The target is a histidinol-phosphatase from Bacillota, an enzyme of histidine biosynthesis; the sequence may cover just one domain.

Target sequence: MKQTNFHTHTWRCNHANGSDEEYVLEAIENDFEILGFADHCCWKYDSGFVPWIRMKEQEFPHYKSSIMNLKKKYAKDINIRLGMEAEYFPDKMDWMLDFCIDEDIDYLIFGNHYYQSDETGIYYGSVEPEYVQSYFDSCIEGMKTGMYAYLAHPELIMRNKYLGWNETVEIGFHRICQTAKELDMPLEYNVLGMMYNERYKVDAYPNSRFWKIASQYKNKAIIGMDSHQPFDLNKTNYMKALDNLSKYNVEIIDDIKRVDYLAIKAKKALNNLEF

The starting binder is a 94-residue helical miniprotein: DKRARLREFLAFKRRLYEELQEKLDDGDLTDEESADKDRVKQAIEYGEEFLDEGDGDLSDERREQYRRKLDAMDDHLDDYFLGEDFFDRRRRRR

Predicted starting complex, target first:
């Protein structure tokens, strides 16, 4: 099992620290063989909305050039990948597909944070009960696009402290695990979330009941550090997550394929010709 | 409270801004650090404006929107505070 991570944030999202190079140096020091950057993606807004928790579209050229320079600089020490963490925003996915093609993005990871757009202000980690079903529907619709290398923190909805484990939640997680199995889509065991669970004495994400369901489907599982500071690229926490995850009947993987966004666009164009 | 955590976060951002300003004054600021400094300034301005909005008279609808934004921000701030942060929580004020 290689020590790998595809879930790394940068200062551009406002809630992470450290230079891009500091993340690379920390990853090398902690024996990571692959480091993927996946900061909160930029979106194109038709409104005057200014997001605070993600990079802006105009910051992306610097993000890309910085990471590609580091990939070249440290090529003998570590394999660096260029990605983003992206929601499923139905009205913006055509733009994101073209963006990934134009910018030659290696992968997206699926961080399903907001209902329809972050402009709604409806955050799935603290959402009213009426949006719980929408979370699961959105996860499934997003996975079916083929645009994401894996589903990050699938249990994000369990951050809502007023939402207990109920029949809607259980059915929804079965739908996620079933769909992920059918699509051969990996599910993330989230290390930052593991630290959250320890600090607050909760079972949010990673959620033990969710991983028991994933065991029934023998889903693929991938460890994501979700690093917001260089020190989060921590071998001890990686090994703890691996030990915890190994107790479930899941297929633990350590690499992802580059996503073929041109093929996705070609497939969509063919389907549209069948009006 | 969640507003108090946001104020703590902004205090960390102001210290980072001061450190990056010192690097600029010393001629040691890289292009990336210059872009980060600009982003840190924008984060401070956004957060201060958000706190000011919360102090005002809000309609019931806008108060609910504010609460949702505050809840989301606070959860994202946990991502920031859960690891050892860039400024090391153990460091004392100057």
């Amino acid at each position: 099992m290689k020590q790998t991570n595809f879930h790394t944030h940068t200062w551009r999202c406002n809630h992470a620290n450290g230079s891009d190079e500091e993340y690379v140096l920390e990853a090398i020091e902690n024996d990571f063989e692959i480091l993927g950057f996946a900061d909160h993606c930029c979106w194109k807004y038709d409104s005057g909305f200014v997001p605070w928790i993600r990079m802006k579209e105009q910051e992306f050229p610097h993000y890309k050039s910085s990471i590609m320079n580091l990939k070249k600089k440290y090529a003998k020490d570590i394999n660096i990948r260029l990605g983003m963490e992206a929601e499923y925003f139905p009205d913006k996915m055509d733009w994101m597909l073209d963006f990934c093609i134009d910018e030659d993005i290696d992968y997206l990871i699926f961080g399903n944070h907001y209902y329809q757009s972050d402009e709604t202000g409806i955050y799935y980690g603290s959402v009213e009960p009426e949006y719980v079903q929408s979370y699961f529907d959105s996860c499934i619709e997003g996975m079916k696009t083929g645009m994401y290398a894996y589903l990050a923190h699938p249990e994000l909805i369990m951050r809502n402290k007023y939402l207990g484990w109920n029949e809607t939640v259980e059915i929804g997680f079965h739908r996620i695990c079933q769909t992920a199995k059918e699509l051969d889509m990996p599910l993330e065991y989230n290390v930052l979330g593991m630290m959250y669970n320890e600090r607050y004495k909760v079972d949010a994400y990673p959620n033990s009941r969710f991983w028991k369901i994933a065991s029934q489907y023998k889903n693929k599982a991938i460890i994501g550090m979700d690093s917001h500071q260089p020190f989060d690229l921590n071998k001890t926490n990686y090994m703890k997550a691996l030990d915890n995850l190994s107790k479930y009947n899941v297929e633990i993987i350590d690499d992802i394929k580059r996503v073929d966004y041109l093929a996705i666009k070609a497939k969509k164009a063919l389907n549209n010709l069948e009006f | 409270d969640k507003r108090a955590r946001l104020r703590e976060f902004l205090a960390f951002k102001r210290r980072l801004y001061e450190e990056l300003q010192e690097k600029l004054d010393d001629g040691d600021l890289t292009d990336e650090e210059s872009a980060d400094k600009d982003r840190v300034k924008q984060a401070i301005e956004y957060g201060e404006e958000f706190l000011d909005e919360g102090d005002g008279d809000l309609s019931d609808e806008r108060r609910e929107q504010y609460r949702r934004k505050l809840d989301a921000m606070d959860d994202h701030l946990d991502d920031y505070f859960l690891g050892e942060d860039f400024f090391d929580r153990r460091r004392r004020r100057r």

The site is made largely of loops. Binder helix 2 lies against the target's Trp11, Asn14 and Trp52, while helix 3 runs past its His15, Tyr123, Arg159 and Leu192. All structures and changes in binding described here come from prediction, not measurement. Each mutant is compared with the parent sequence, meaning the best binder so far.

## Mutant 1: positions 43 and 84

Asparagine goes in place of Ala43, which grazes the target's Asn14, and tyrosine in place of Glu84, which grazes its Gln229 and Phe231. Here the mutations keep predicted binding about steady. Asn43 packs against Asn14 and Tyr84 against Gln229, but binder Lys13 loses a hydrogen bond to the Asn14 backbone, perhaps offsetting any gain. The parent stays.

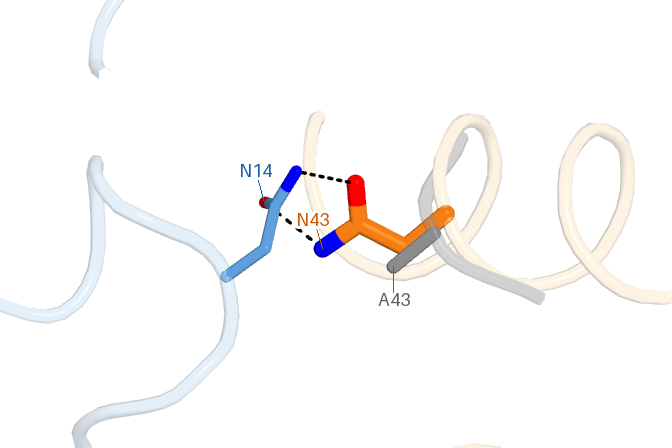
Asparagine (orange) in place of Ala43 (gray), beside the target's Asn14 (blue). Only one of the repeated predictions is pictured each time, with dashes for its possible hydrogen bonds; a bond that most other predictions lack is treated as absent in the text.

## Mutant 2: positions 46 and 77

Tryptophan goes in place of Tyr46, which rests on the target's Trp52, and glutamine in place of Leu77, which has no lasting target contact. This form is predicted to grip far less tightly and is dropped. No reliable binding arrangement emerges. The larger ring may crowd Trp52, or polar glutamine may unsettle the binder's own packing.

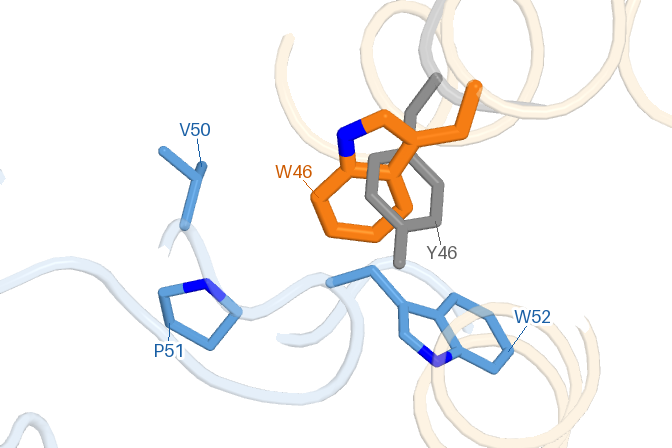
Tryptophan in place of Tyr46, overlaid on the parent's pose near target Val50, Pro51 and Trp52.

## Mutant 3: positions 43 and 68

Asparagine again goes in place of Ala43, beside target Asn14, with glutamate in place of Arg68, which forms a salt bridge with target Glu128. The modelled interaction is greatly weakened, so the parent stays. The binder's placement becomes uncertain. Since mutant 1 tolerates Asn43, the likelier cause is repulsion between Glu68 and Glu128.

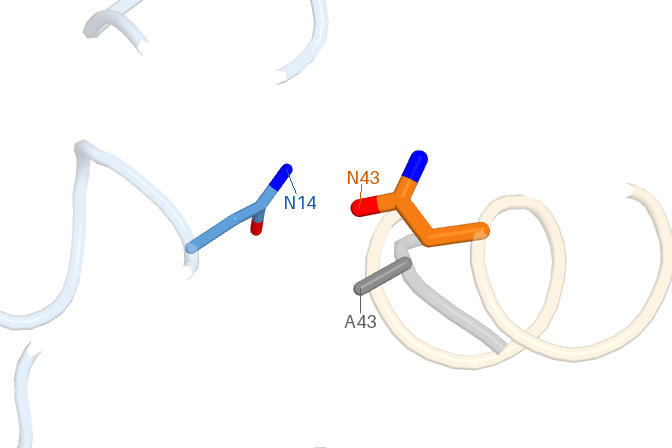
Asparagine in place of Ala43, overlaid on the parent's pose near target Asn14.

## Mutant 4: positions 35 and 78

Glycine goes in place of Ala35, which touches target Trp11, and tryptophan in place of Asp78, which lies against target Tyr196 and Tyr200 and hydrogen-bonds to the latter. This binder falls far short of the parent in predicted binding and is discarded. It finds no dependable position. Glycine may loosen helix 2, or tryptophan may be too bulky beside the tyrosines.

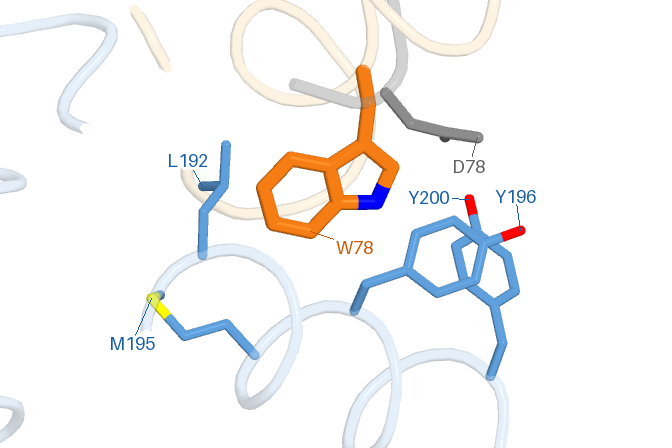
Tryptophan in place of Asp78, with target Leu192, Met195, Tyr196 and Tyr200.

## Mutant 5: positions 64 and 79

Histidine goes in place of Glu64, near the like-charged target Glu128. Lysine goes in place of Asp79, which pairs with target Arg159 and touches Leu192 and His228. The mutant loses predicted affinity and is not kept. His64 hydrogen-bonds to Glu128, but the salt bridges from binder positions 68 and 79 both vanish. Lys79 retains the packing, yet its positive charge probably suits Arg159 poorly.

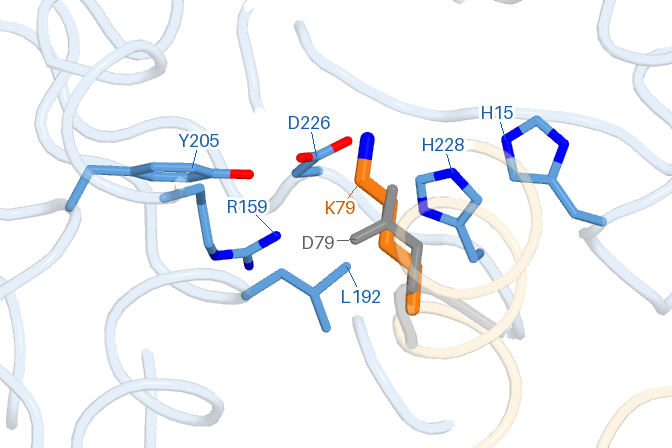
Lysine in place of Asp79, with target Arg159, Leu192, Asp226 and His228.

## Mutant 6: position 5

Leucine goes in place of Arg5, a helix 1 residue that only brushes target Tyr200. Here the mutation sharply lowers predicted binding, and the parent stays. Leu5 makes no lasting contact, binder Lys13 loses its hydrogen bond, and binder Asp79 leaves target His228. Arginine's own slight contact does not explain so large an effect.

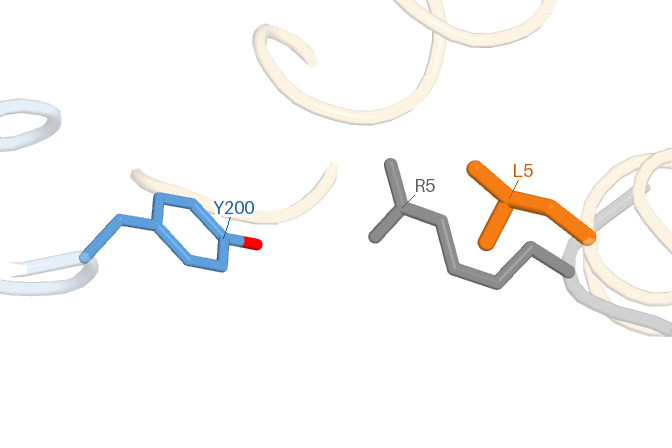
Leucine in place of Arg5, near target Tyr200.

## Mutant 7: position 72

Glutamine goes in place of Ala72, which sits against the target's Tyr114 and Tyr123. This form is expected to grip much less tightly and is set aside. No trustworthy complex is predicted. The tyrosines probably leave room for a methyl group but not for a long polar side chain.

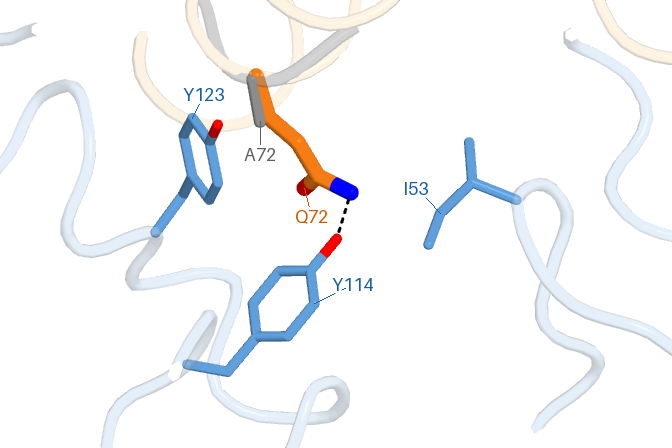
Glutamine in place of Ala72, with target Ile53, Tyr114 and Tyr123.

## Mutant 8: position 76

Phenylalanine goes in place of His76, which touches target His15, Ile53 and Tyr123 and hydrogen-bonds to Tyr114. The modelled interaction is strengthened, and this mutant becomes the parent sequence. Phe76 keeps the packing and extends it to target His113 and Tyr114. A nonpolar ring in this largely aromatic pocket appears to outweigh the loss of histidine's hydrogen bond and of one between binder Tyr80 and target Asn17.

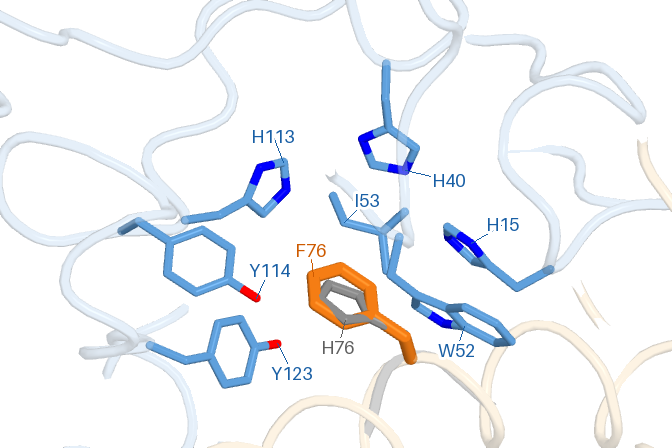
Phenylalanine in place of His76, among target His15, Ile53, His113, Tyr114 and Tyr123.

## Mutant 9: positions 72 and 84

Glycine goes in place of Ala72, now resting on target Tyr123, and alanine in place of Glu84, which skims target Gln229. This binder greatly underperforms the parent in predicted binding and is dropped. Ala84 still skims Gln229, but Gly72 only grazes target Tyr123 and Ser126, and binder Arg68 loses its salt bridge. Glycine is the likelier cause, as it removes packing and tends to destabilize helices.

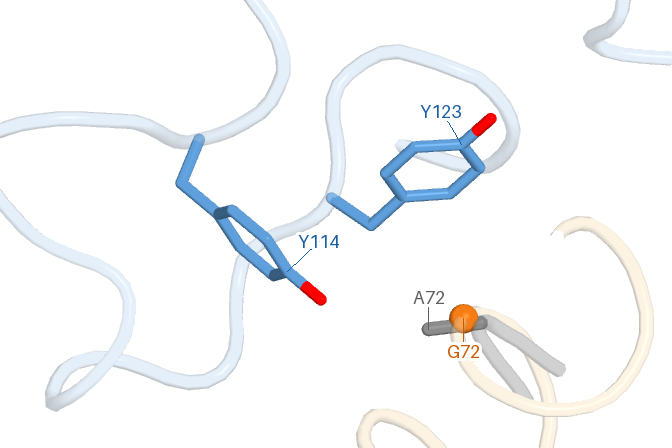
Glycine in place of Ala72, beside target Tyr114 and Tyr123.

## Mutant 10: positions 47 and 76

Proline goes in place of Gly47, which has no regular target partner, and isoleucine in place of Phe76 in the aromatic pocket. The mutant loses much of its predicted affinity, so the parent stays. Pro47 reaches target Trp52, but Ile76 misses His113, Tyr114 and Tyr123, and binder Glu32 leaves target Trp11. An underfilled pocket and a proline-distorted helix 2 could both contribute.

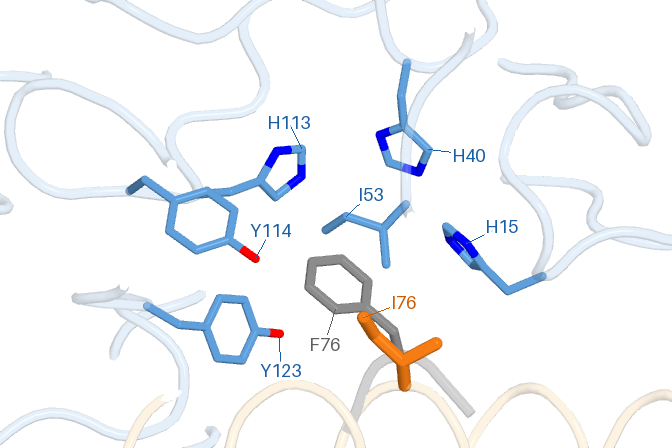
Isoleucine in place of Phe76, among target His15, Ile53, His113, Tyr114 and Tyr123.

## Mutant 11: positions 80 and 85

Histidine goes in place of Tyr80, which covers target His15, Ala16 and Asn17, and glutamate in place of Asp85, which makes no consistent contact. Here the mutations lower predicted binding steeply and are discarded. Where the binder sits is left unclear. The change at 85 is conservative, so the smaller, more polar ring at 80 is the main suspect.

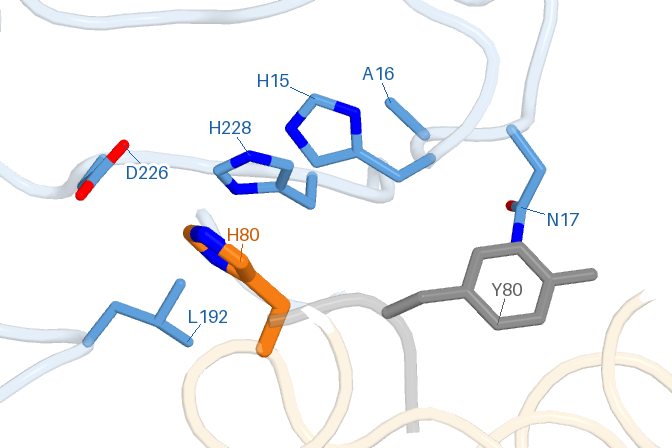
Histidine in place of Tyr80, overlaid on the parent's pose near target His15, Ala16 and Asn17.

## Mutant 12: positions 36 and 82

Glutamate goes in place of Asp36, which touches target Trp11, and methionine in place of Leu82, which touches target Leu192, Tyr196 and Arg199. This form is predicted to grip more tightly and becomes the parent sequence. Glu36 stays on Trp11, Met82 adds target Met195, and binder Tyr80 and Phe86 gain contacts with target Asn17. Both new side chains reach farther, which may help, but this comparison cannot divide the credit.

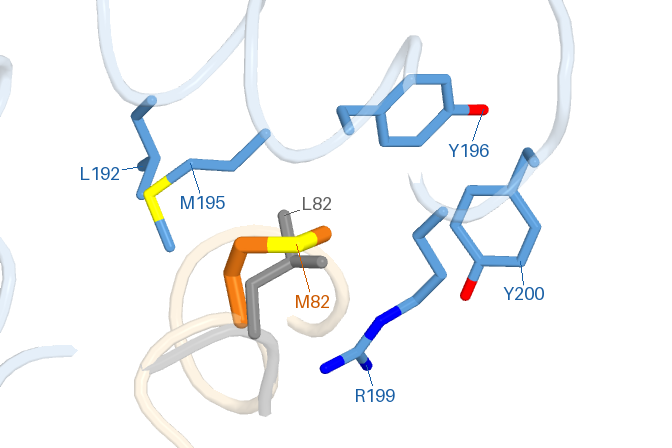
Methionine in place of Leu82, with target Leu192, Met195, Tyr196 and Arg199.

## Mutant 13: positions 18 and 80

Arginine goes in place of Glu18, which has no stable target contact, and leucine in place of Tyr80, which covers target His15 to Asn17 and hydrogen-bonds to Asn17. The modelled interaction is roughly preserved, and the parent stays. Arg18 finds no partner, while Leu80 keeps the packing without the hydrogen bond. Set beside the histidine result, this suggests that nonpolar coverage matters most at 80.

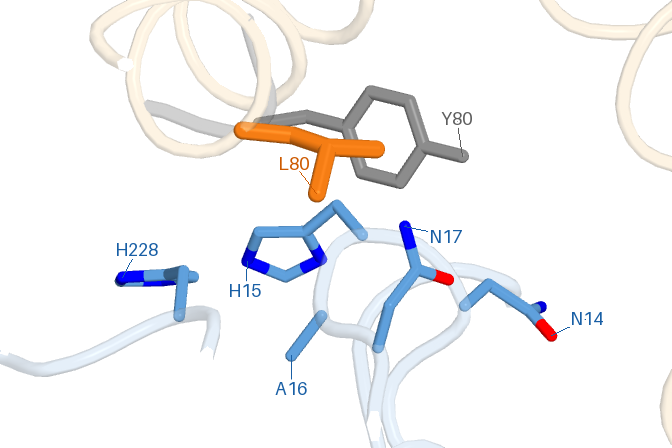
Leucine in place of Tyr80, beside target His15, Ala16 and Asn17.

## Mutant 14: positions 43 and 82

Phenylalanine goes in place of Ala43, now packed against target Asn14, and tyrosine in place of Met82, which spans target Leu192, Met195, Tyr196 and Arg199. This binder underperforms the parent in predicted binding and is not kept. Phe43 adds target Trp52, but Tyr82 loses Tyr196. Either rigid ring may fit less well than the side chain it replaces.

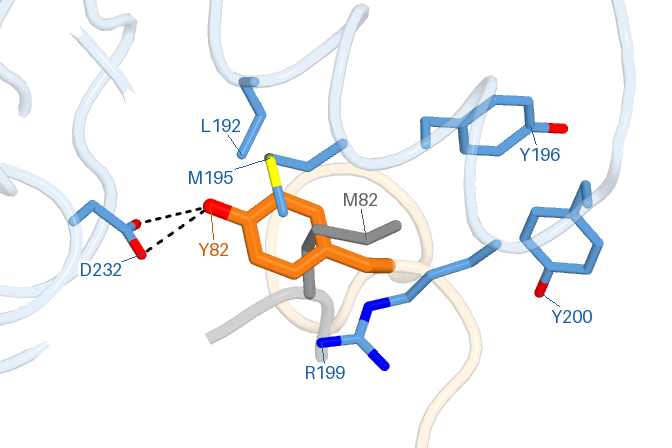
Tyrosine in place of Met82, with target Leu192, Met195, Tyr196 and Arg199.

## Mutant 15: positions 85 and 86

In helix 4, tyrosine goes in place of the unpartnered Asp85, and leucine in place of Phe86, which touches target Asn17 and Gln229. The mutant roughly keeps its predicted affinity, and the parent stays. Tyr85 settles on target Arg199 and Leu86 on Met195, so this edge of the interface seems able to trade one set of contacts for another.

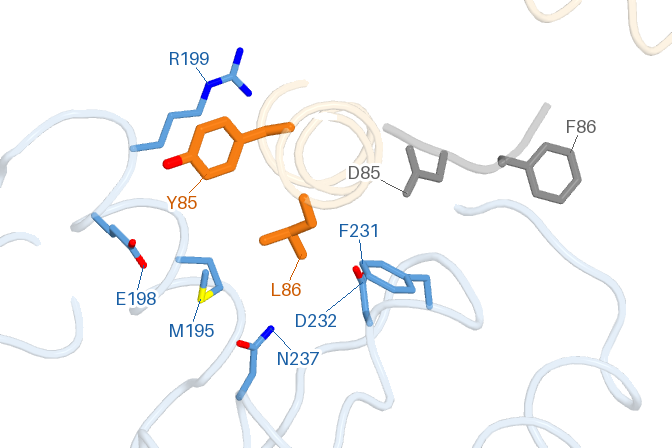
Tyrosine in place of Asp85 and leucine in place of Phe86, with the parent overlaid on the new pose near target Met195, Arg199 and Phe231.

## Mutant 16: position 82

Leucine goes in place of Met82, on the target patch running from Leu192 to Arg199. Here the reversal keeps predicted binding about level, so methionine stays. Leu82 now reaches the same residues, including Met195. This suggests that mutant 12 owes more to Glu36, although its contact with target Trp11 does not show why.

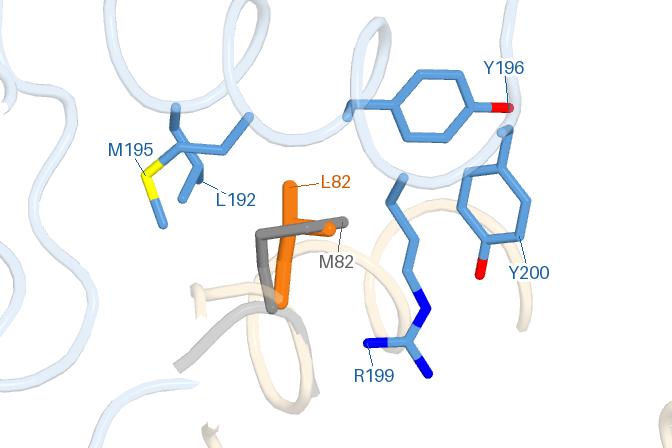
Leucine in place of Met82, with target Leu192, Met195, Tyr196 and Arg199.

## Mutant 17: positions 67 and 84

Alanine goes in place of Arg67 and lysine in place of Glu84, which now form salt bridges with target Glu128 and Arg199, respectively. This form is predicted to grip about as tightly, and the parent stays. Neither new residue holds a target contact. Both bridges appear dispensable, perhaps because they are exposed to water and binder Arg68 still pairs with Glu128.

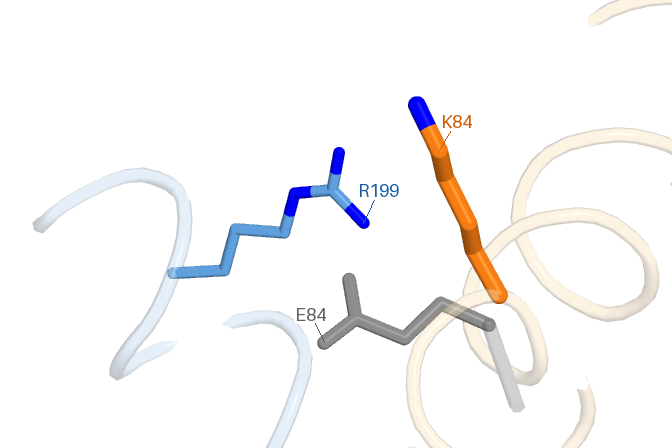
Lysine in place of Glu84, near target Arg199.

## What the target wants

The best design is mutant 12, which carries Glu36, Phe76 and Met82 and is predicted to bind better than the starting binder, in a confidently modelled complex.

Final sequence: DKRARLREFLAFKRRLYEELQEKLDDGDLTDEESAEKDRVKQAIEYGEEFLDEGDGDLSDERREQYRRKLDAMDDFLDDYFMGEDFFDRRRRRR

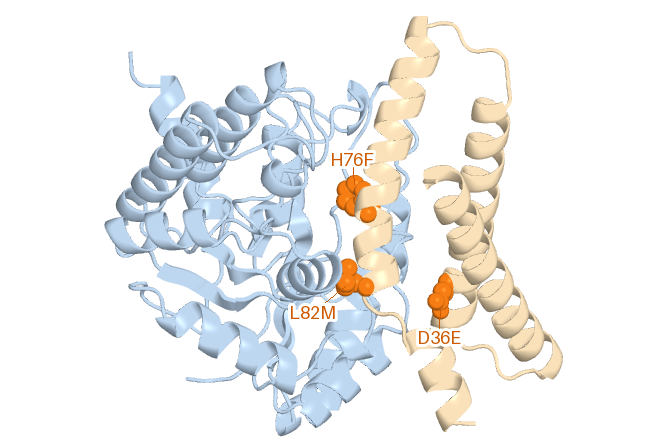
The final complex, with the target pale blue, the binder pale orange and the side chains that differ from the start as orange spheres.

On binder helix 3, the predictions favor phenylalanine at 76 to fill the aromatic pocket, alanine at 72 against target Tyr123, tyrosine or leucine at 80, and methionine or leucine at 82. Paired mutations suggest keeping a positive charge at 68 for target Glu128, and aspartate at 78 and 79 for target Tyr200 and Arg159.

On helix 2, the predictions lean toward glutamate at 36 and retain Ala35 and Tyr46 against the target's tryptophans. Binder Glu32 and Arg39 form a polar network around target Trp11, Asn14 and Glu59, though neither is varied. Arg5 in helix 1 is worth keeping despite its slight contact, while positions 18, 67 and 84 to 86 look more forgiving.

The predictions disfavor glutamine at 72 and leucine at 5. Less certainly, because the mutations come in pairs, they warn against glycine or proline in the contacting helices, charge reversals at 68 and 79, isoleucine at 76, histidine at 80, and bulkier rings at 43, 46, 78 and 82.